# Shaping a Minibinder for a Nitrospirales Response Regulator

The target was a response regulator from Nitrospirales, possibly a single domain of the full protein.

Target sequence: MSIRPPQNIYILLVDDDPAVRRSTRLILEHEGYNCREADGGVEALTLLDEGLSVDVIVTDLHMPIINGLNFLKALSYRVHGQGIRIILMSGNLNKDIERQLLEWGAFAILEKPLDYPKFLMALSLALEDPQLNS

The binder was a helical miniprotein of 72 residues.

Starting sequence: SLTEEEREENRELDIWASGKWDEHDGRGRELRESGDASPEEYREAAEAERRDTEEYKRERQALAEERARRRQ

The two are predicted to dock like this:
């Protein structure tokens, strides 16, 4: 398996914790990815409505106002979700929430604190062949 | 590009929808935890969520149509 991130991959990081966003962004940029940040679901949806184009969205589950599950729901009604893979991060999961996240199209669900090798592997898998999932 | 007012309209609609989806998730959890919910109760809960979700979709379309009229 090759882990060589393309120079033209764009990732939207959605997390209301600025320290987590910054540390995650630094890791991703060192791997060659282009990153944009949103401090929550409201800002993320606004950026998408204004035409931000991304390949992967990495979002926290536990956010104020619009949580990650509701963010997935809102996204599914905006652009049909085609081609964009969504990776969720959570510090507190249960089976009911995991089932709902998968039903709404989560590609992967990762526990916090992030294991960066596992995160980068999940990201690599999400980017492998987005065309086969339409 | 959206104006600040148009961004606020989208924000308010998304927040409203999120509140409704939280309410429906809570209702679904109540039914599962009761242990004796009927098939009709599950169907009614799903229908209620579908109605709110259809309203969200209609309101998004209505906003888009109004914005098109404003730009003419």
């Amino acid at each position: 398996m090759s882990i060589r991130p393309p120079q033209n991959i764009y990732i939207l990081l959605v997390d209301d914790d600025p320290a987590v966003r910054r540390s995650t962004r630094l890791i991703l940029e060192h791997e060659g990815y282009n990153c944009r940040e949103a401090d929550g679901g409201v800002e993320a949806l606004t950026l998408l409505d204004e035409g931000l184009s991304v390949d992967v969205i990495v979002t926290d589950l536990h956010m104020p106002i619009i949580n990650g599950l509701n963010f997935l729901k809102a996204l599914s009604y905006r652009v049909h979700g085609q081609g964009i893979r969504i990776i969720l991060m959570s510090g507190n999961l249960n089976k009911d929430i995991e089932r709902q996240l998968l039903e709404w199209g989560a590609f992967a669900i990762l526990e916090k604190p992030l294991d960066y090798p596992k995160f980068l592997m999940a990201l690599s898998l999400a980017l492998e062949d987005p065309q086969l999932n339409s | 590009s959206l104006t600040e007012e148009e961004r606020e309209e989208n924000r308010e609609l998304d927040i409203w929808a999120s509140g409704k989806w939280d309410e429906h998730d809570g209702r679904g959890r109540e039914l599962r935890e009761s242990g004796d919910a009927s098939p009709e109760e599950y169907r009614e809960a799903a229908e209620a969520e579908r109605r709110d979700t259809e309203e969200y979709k209609r309101e998004r379309q209505a906003l888009a149509e109004e914005r098109a009229r404003r730009r003419q």

The site lay across target helices and adjoining loops. It offered an acidic edge at Asp49 and Glu50, nonpolar surface at Val42, Leu45, Ile65 and Ile66, and a mixed stretch comprising Asn70, Lys73, Ala74, Tyr77 and Arg78. The binder's first helix ran across these features, while its second met Tyr77 and Arg78.

All structures and binding effects described here came from computation, not measurement. Each candidate carried one mutation and was compared with the parent sequence, meaning the best design up to that point.

## The two binder helices and their polar contacts

The first candidate changed Gly19 to Ala, and its predicted affinity stayed about level with that of the parent sequence. Neither residue made a lasting contact with the target from this position in the first helix. Alanine generally suits a helix better than glycine, but no benefit was apparent, and Gly19 was kept.

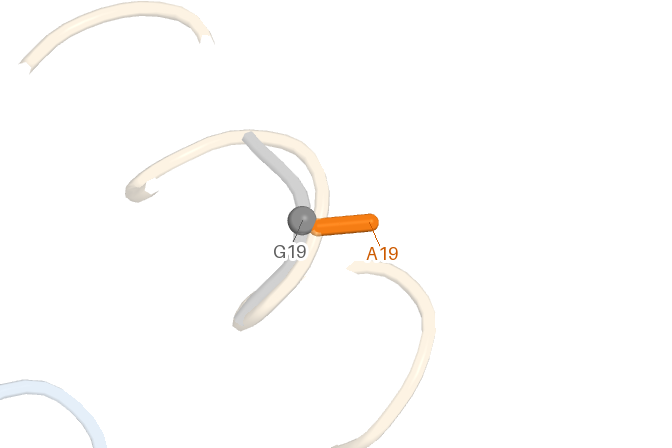
Gly19 to Ala, with no target residue near enough to draw; close-ups show the old side chain in gray, the new one in orange and any target residues in blue. In every panel, a dashed line is a polar contact in that particular model; some don't hold up in repeat predictions, and the text doesn't count them.

Introduced into the binder, Asn10 to His was a large setback for predicted binding. Asn10 had formed a hydrogen bond with target Asp49, whereas the histidine variant could not be placed reliably on the target. Histidine can also donate a hydrogen bond, so the difficulty may have been the size and geometry of its ring.

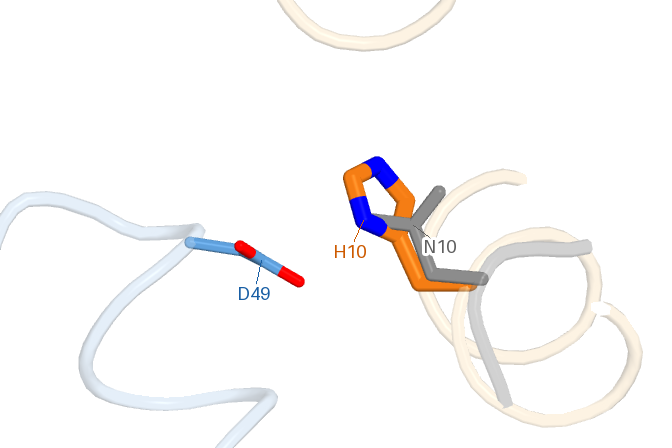
Binder Asn10 to His, beside target Asp49.

With Thr53 to Val, the binder was predicted to rank far below the parent sequence. Thr53, in the second helix, had rested against target Tyr77, and no dependable bound arrangement emerged with valine. The two side chains are nearly the same shape, but valine has a methyl in place of the hydroxyl, which suggested that polarity mattered here.

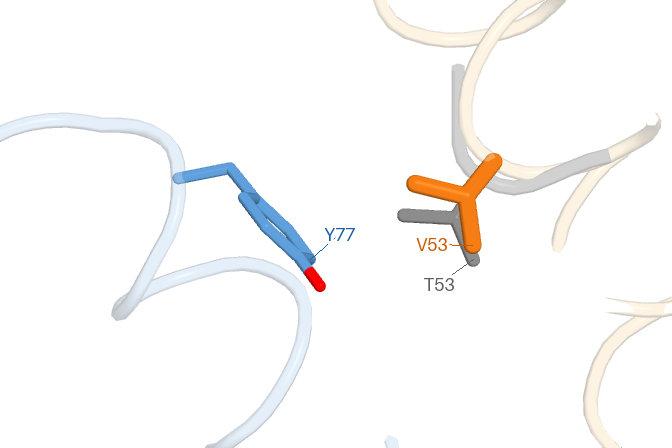
Thr53 to Val near target Tyr77, with the variant overlaid on the parent's pose.

The computed affinity of the Tyr56 to Lys variant sank far below that of the parent sequence. Binder Tyr56 had lain against target Tyr77 while hydrogen bonding to target Arg78, and without it the binder's placement became uncertain. Lysine removed the aromatic surface and would have brought a positive charge toward the arginine, either of which could have contributed.

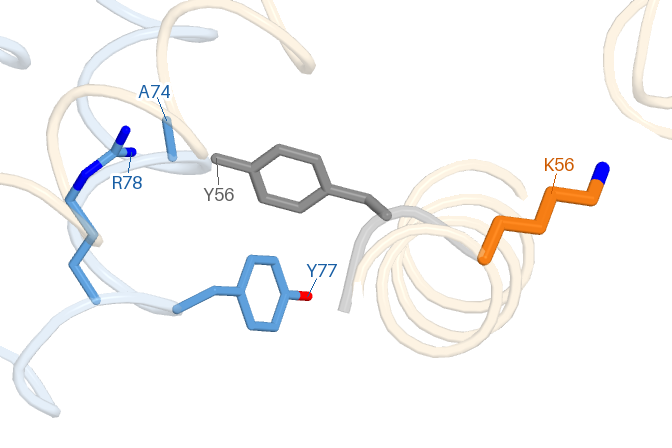
Tyr56 to Lys, overlaid on the parent's pose, with target Ala74, Tyr77 and Arg78.

Glu44 to Ala was a neutral change for modelled binding. This position in the binder's second helix had no persistent target partner before or after the mutation, which probably explained why its charge could be spared. The mutation was not carried forward.

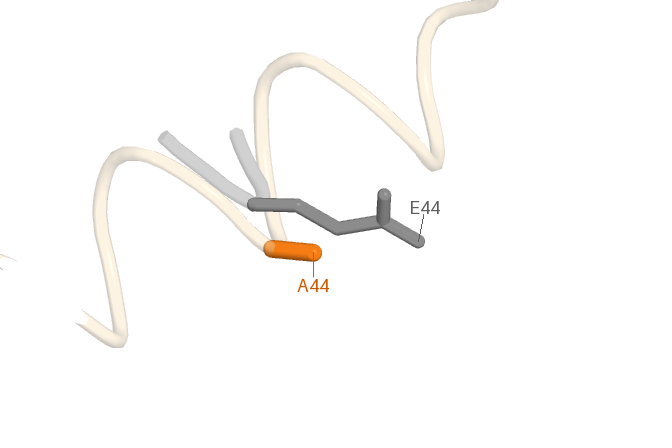
Glu44 to Ala, with no target residue close enough to be shown.

With Asp14 to Asn, the binder fell far behind the parent sequence in predicted binding. Asp14, in the first helix, had touched target Leu45 and formed a salt bridge with target Arg78, although it also lay near the like charge of target Asp49. A neutral amide might have eased that repulsion, yet it gave no convincing complex. The salt bridge was apparently worth more than the repulsion cost.

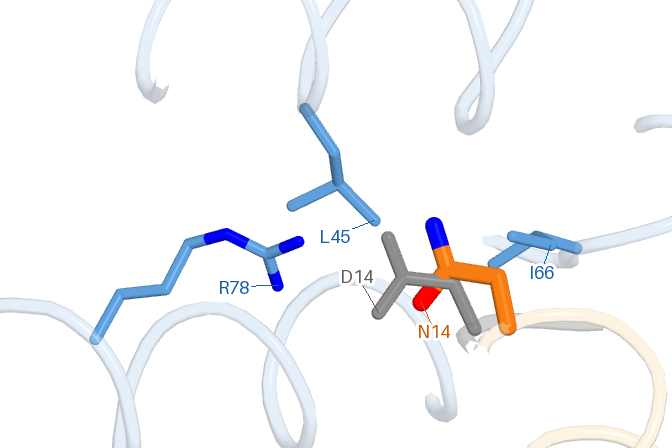
Asp14 to Asn, superimposed on the parent's pose, with target Leu45, Ile66 and Arg78.

## Around target Asn70, Tyr77 and Arg78

Changing Asp22 to Tyr lowered the expected affinity sharply relative to the parent sequence. Binder Asp22 had made a hydrogen bond from the first helix to target Asn70, and the tyrosine variant had no well-defined position on the target. A bulky ring was presumably a poor substitute for a compact, charged acceptor.

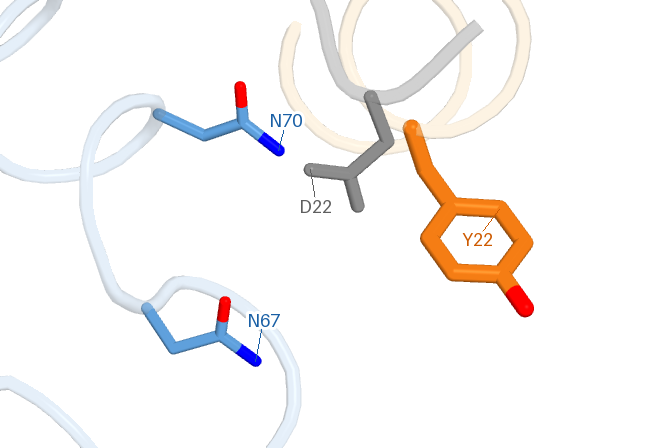
Binder Asp22 to Tyr, beside target Asn67 and Asn70.

One helical turn away in the binder, Ser18 to Thr was an improvement for predicted binding. Serine had touched target Ile66 and Asn70, with hydrogen bonds to Asn70 and the backbone of Ile65. Threonine kept the packing but lost those hydrogen bonds, and binder Ile15 also lost contact with target Val42.

The contacts alone therefore did not explain the gain, although the added methyl group may have fitted the local surface more snugly. This candidate became the parent sequence, and Thr18 was carried forward.

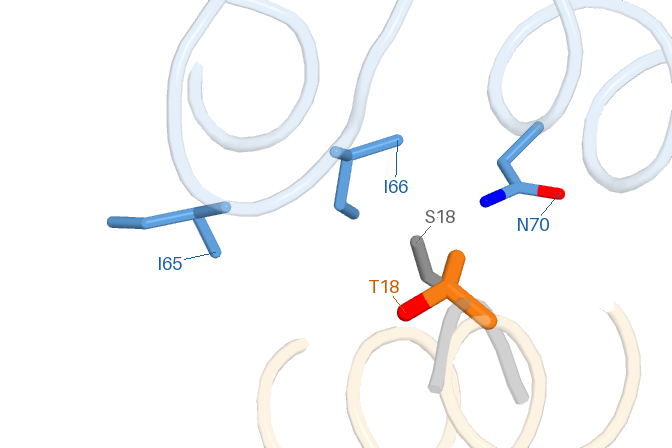
Binder Ser18 to Thr, with target Ile65, Ile66 and Asn70.

With Lys57 to Arg, the binder was computed to rank below the new parent sequence. Both side chains leaned on target Tyr77 from the second helix, but in the variant binder Thr18 no longer reached target Ile66. Since the charge was unchanged, the broader guanidinium group may have shifted the fit. Lys57 was retained.

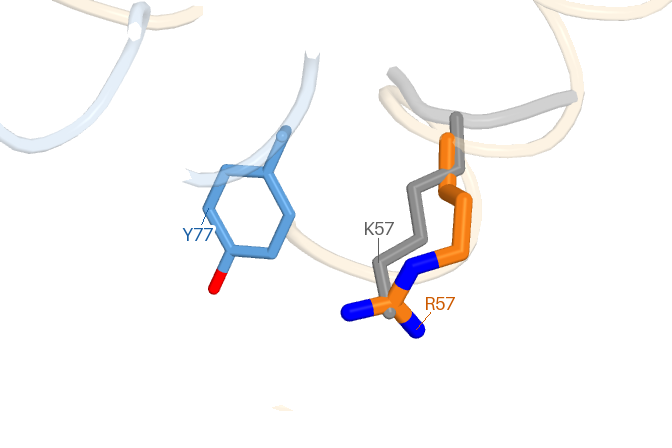
Binder Lys57 to Arg, next to target Tyr77.

The Trp21 to Asp variant's predicted affinity dropped far below that of the parent sequence. From the first helix, Trp21 had spread its indole ring over target Asn70, Lys73, Ala74 and Tyr77. With aspartate, no trustworthy binding mode was found. A small carboxylate could hardly cover the same surface, and it would probably have been costly to bury.

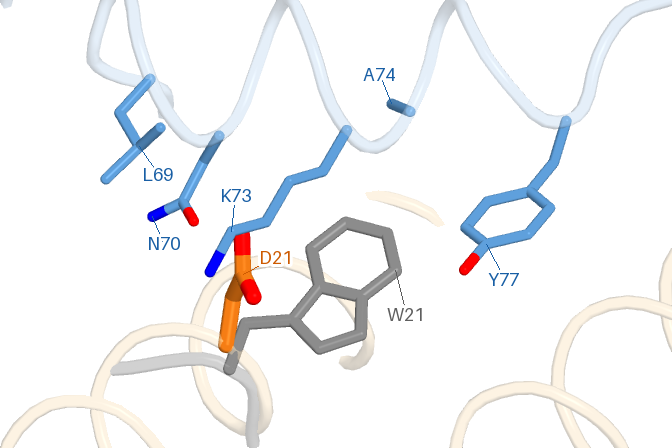
Trp21 to Asp, overlaid on the parent's pose, with target Leu69, Asn70, Lys73, Ala74 and Tyr77.

Asp14 to Gln was a severe setback for computed binding. The binder's aspartate had engaged target Leu45 and Arg78, whereas glutamine left the complex unresolved. Amides of two different lengths had now fared alike, strengthening the inference that this position needed a negative charge facing the arginine.

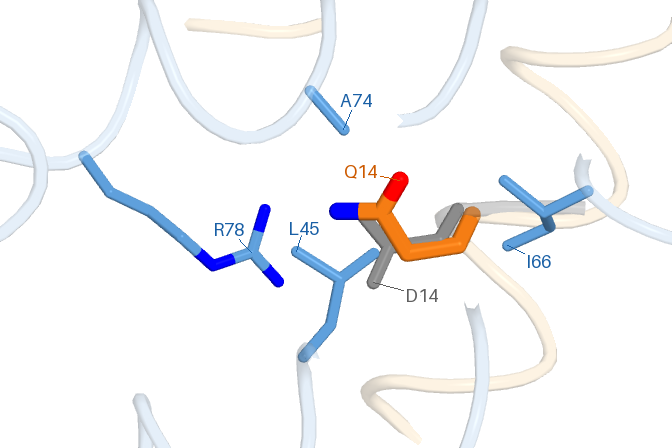
Asp14 to Gln, superimposed on the parent's pose, with target Leu45, Ile66, Ala74 and Arg78.

With Thr53 to Phe, the binder ranked far beneath the parent sequence in the predictions. An aromatic ring might in principle have stacked on target Tyr77, where threonine had rested, but the variant could not be positioned with any assurance. Both a small and a large hydrophobic replacement had thus done poorly, again pointing toward a preference for polarity.

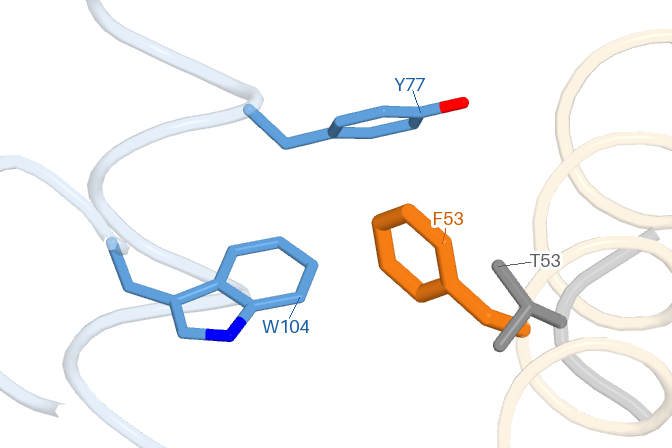
Binder Thr53 to Phe, with target Tyr77 and Trp104.

The modelled affinity of the Asp22 to Leu variant was much lower than that of the parent sequence. Leucine branches like aspartate, but its side chain cannot accept a hydrogen bond from target Asn70, and no reliable complex resulted. A similar outline was evidently not enough without the polar chemistry.

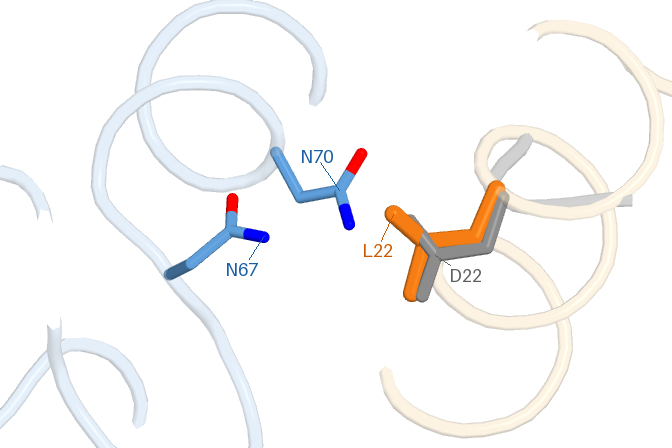
Asp22 to Leu, overlaid on the parent's pose, beside target Asn67 and Asn70.

At the same binder position, Asp22 to Ser was also a major setback for predicted binding. The parent's hydrogen bond to target Asn70 gave way to an uncertain placement of the whole binder. Because serine is polar, the result suggested that aspartate's greater reach or its charge mattered as well.

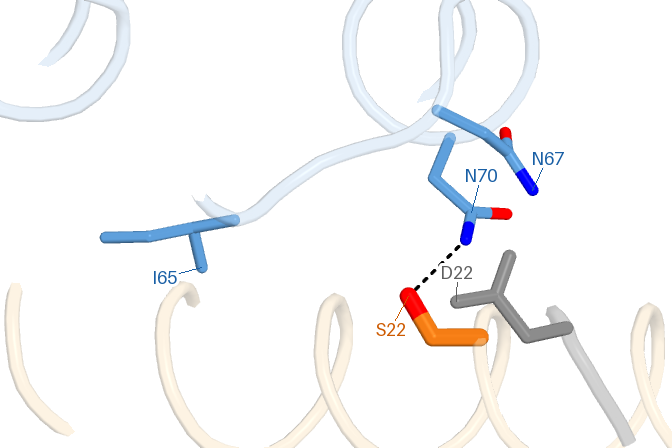
Binder Asp22 to Ser, with target Ile65, Asn67 and Asn70.

## The side chains facing target Asp49, Tyr77 and Asn70

With Asn10 to Gln, the binder was expected to bind far less well than the parent sequence. Glutamine preserved the amide that had hydrogen bonded to target Asp49, but extended it by one methylene group, and no credible bound structure emerged. Taken with the histidine result, this implied a contact sensitive to side-chain length and geometry.

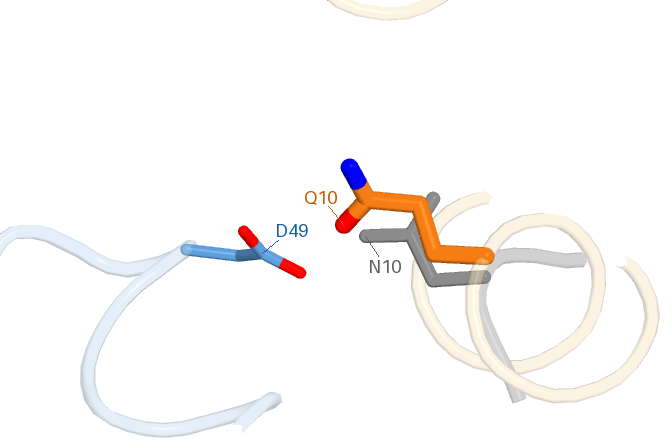
Binder Asn10 to Gln, beside target Asp49.

The Thr53 to Asn variant's predicted affinity rose above that of the parent sequence. Asparagine lay against target Tyr77 as threonine had, while binder Thr18 lost its contact with target Ile66, so no new interaction accounted for the gain. A preference for a compact polar residue would, however, fit this result and those for valine and phenylalanine. The candidate, carrying both Thr18 and Asn53, became the parent sequence.

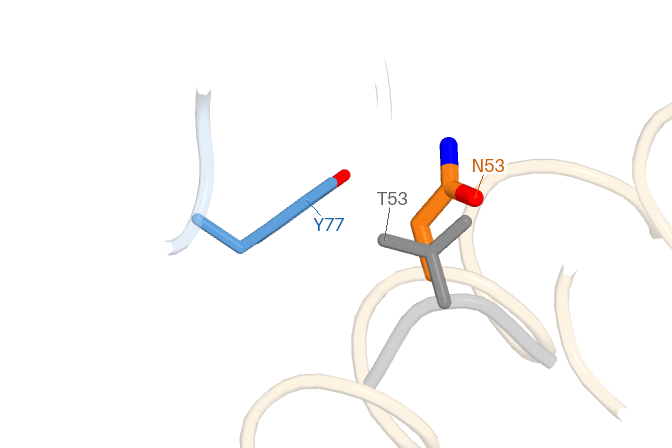
Binder Thr53 to Asn, next to target Tyr77.

Introduced into this updated parent sequence, Asp22 to Ser was again a setback for computed binding, though a less severe one. This time serine kept a hydrogen bond to target Asn70. Binder Thr18 regained contact with target Ile66, binder Arg60 formed a salt bridge with target Asp49, and binder Arg32 no longer lay near the like charge of target Arg99. Against these apparent gains, binder Asn53 lost contact with target Tyr77.

That loss, or a weaker hydrogen bond from an uncharged side chain, may have outweighed the rest, but the contacts did not settle the matter. Asp22 was kept. The repeated mutation showed that the size of a predicted effect could depend on the surrounding sequence.

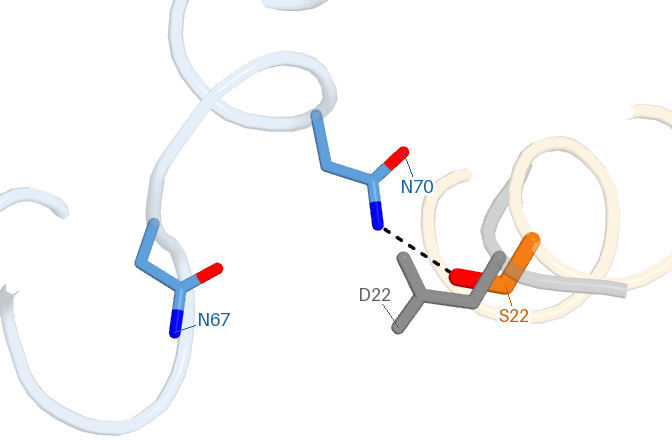
Binder Asp22 to Ser, beside target Asn67 and Asn70.

## The interface as a whole

The best design overall combined Ser18 to Thr with Thr53 to Asn. It ranked far above the starting design in predicted binding, and its interface was modelled with confidence.

Final sequence: SLTEEEREENRELDIWATGKWDEHDGRGRELRESGDASPEEYREAAEAERRDNEEYKRERQALAEERARRRQ

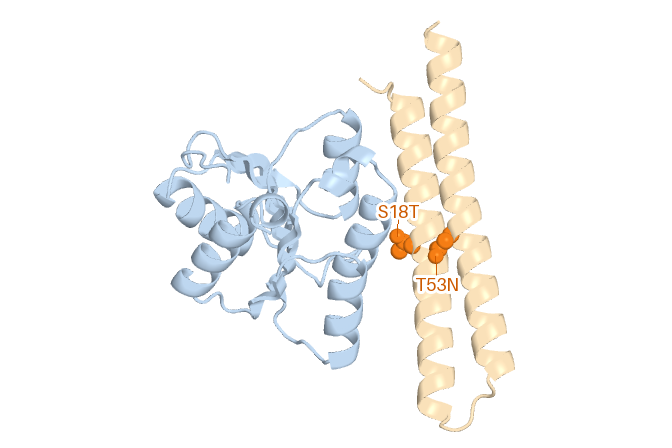
The final complex, with the target in pale blue, the binder in pale orange and the changed side chains, Thr18 and Asn53, as orange spheres.

The predictions favored a binder that gathered aromatic side chains around target Tyr77. Binder Trp21 covered the surface from target Asn70 to Tyr77, while binder Tyr56 linked target Tyr77 and Arg78. Beside them, binder position 53 did best with a compact polar residue, asparagine ahead of threonine, and position 57 did better with lysine than with arginine.

Along the binder's first helix, the predictions favored closely matched polar partners: Asn10 for target Asp49, Asp14 for target Arg78 and Asp22 for target Asn70, with threonine preferred to serine at position 18. Salt bridges from binder Arg7 to target Glu50 and from binder Asp25 to target Lys73 flanked this arrangement, although no mutation tested them. Binder positions 19 and 44, which lacked steady target contacts, accepted alanine without evident gain or loss.

The changes to avoid, according to the predictions, were charged replacements for the binder's aromatic residues at 21 and 56, hydrophobic residues at 53, larger side chains at 10, and loss of the carboxylate at 14 or 22. At these positions, even a chemically conservative mutation could carry a large predicted cost.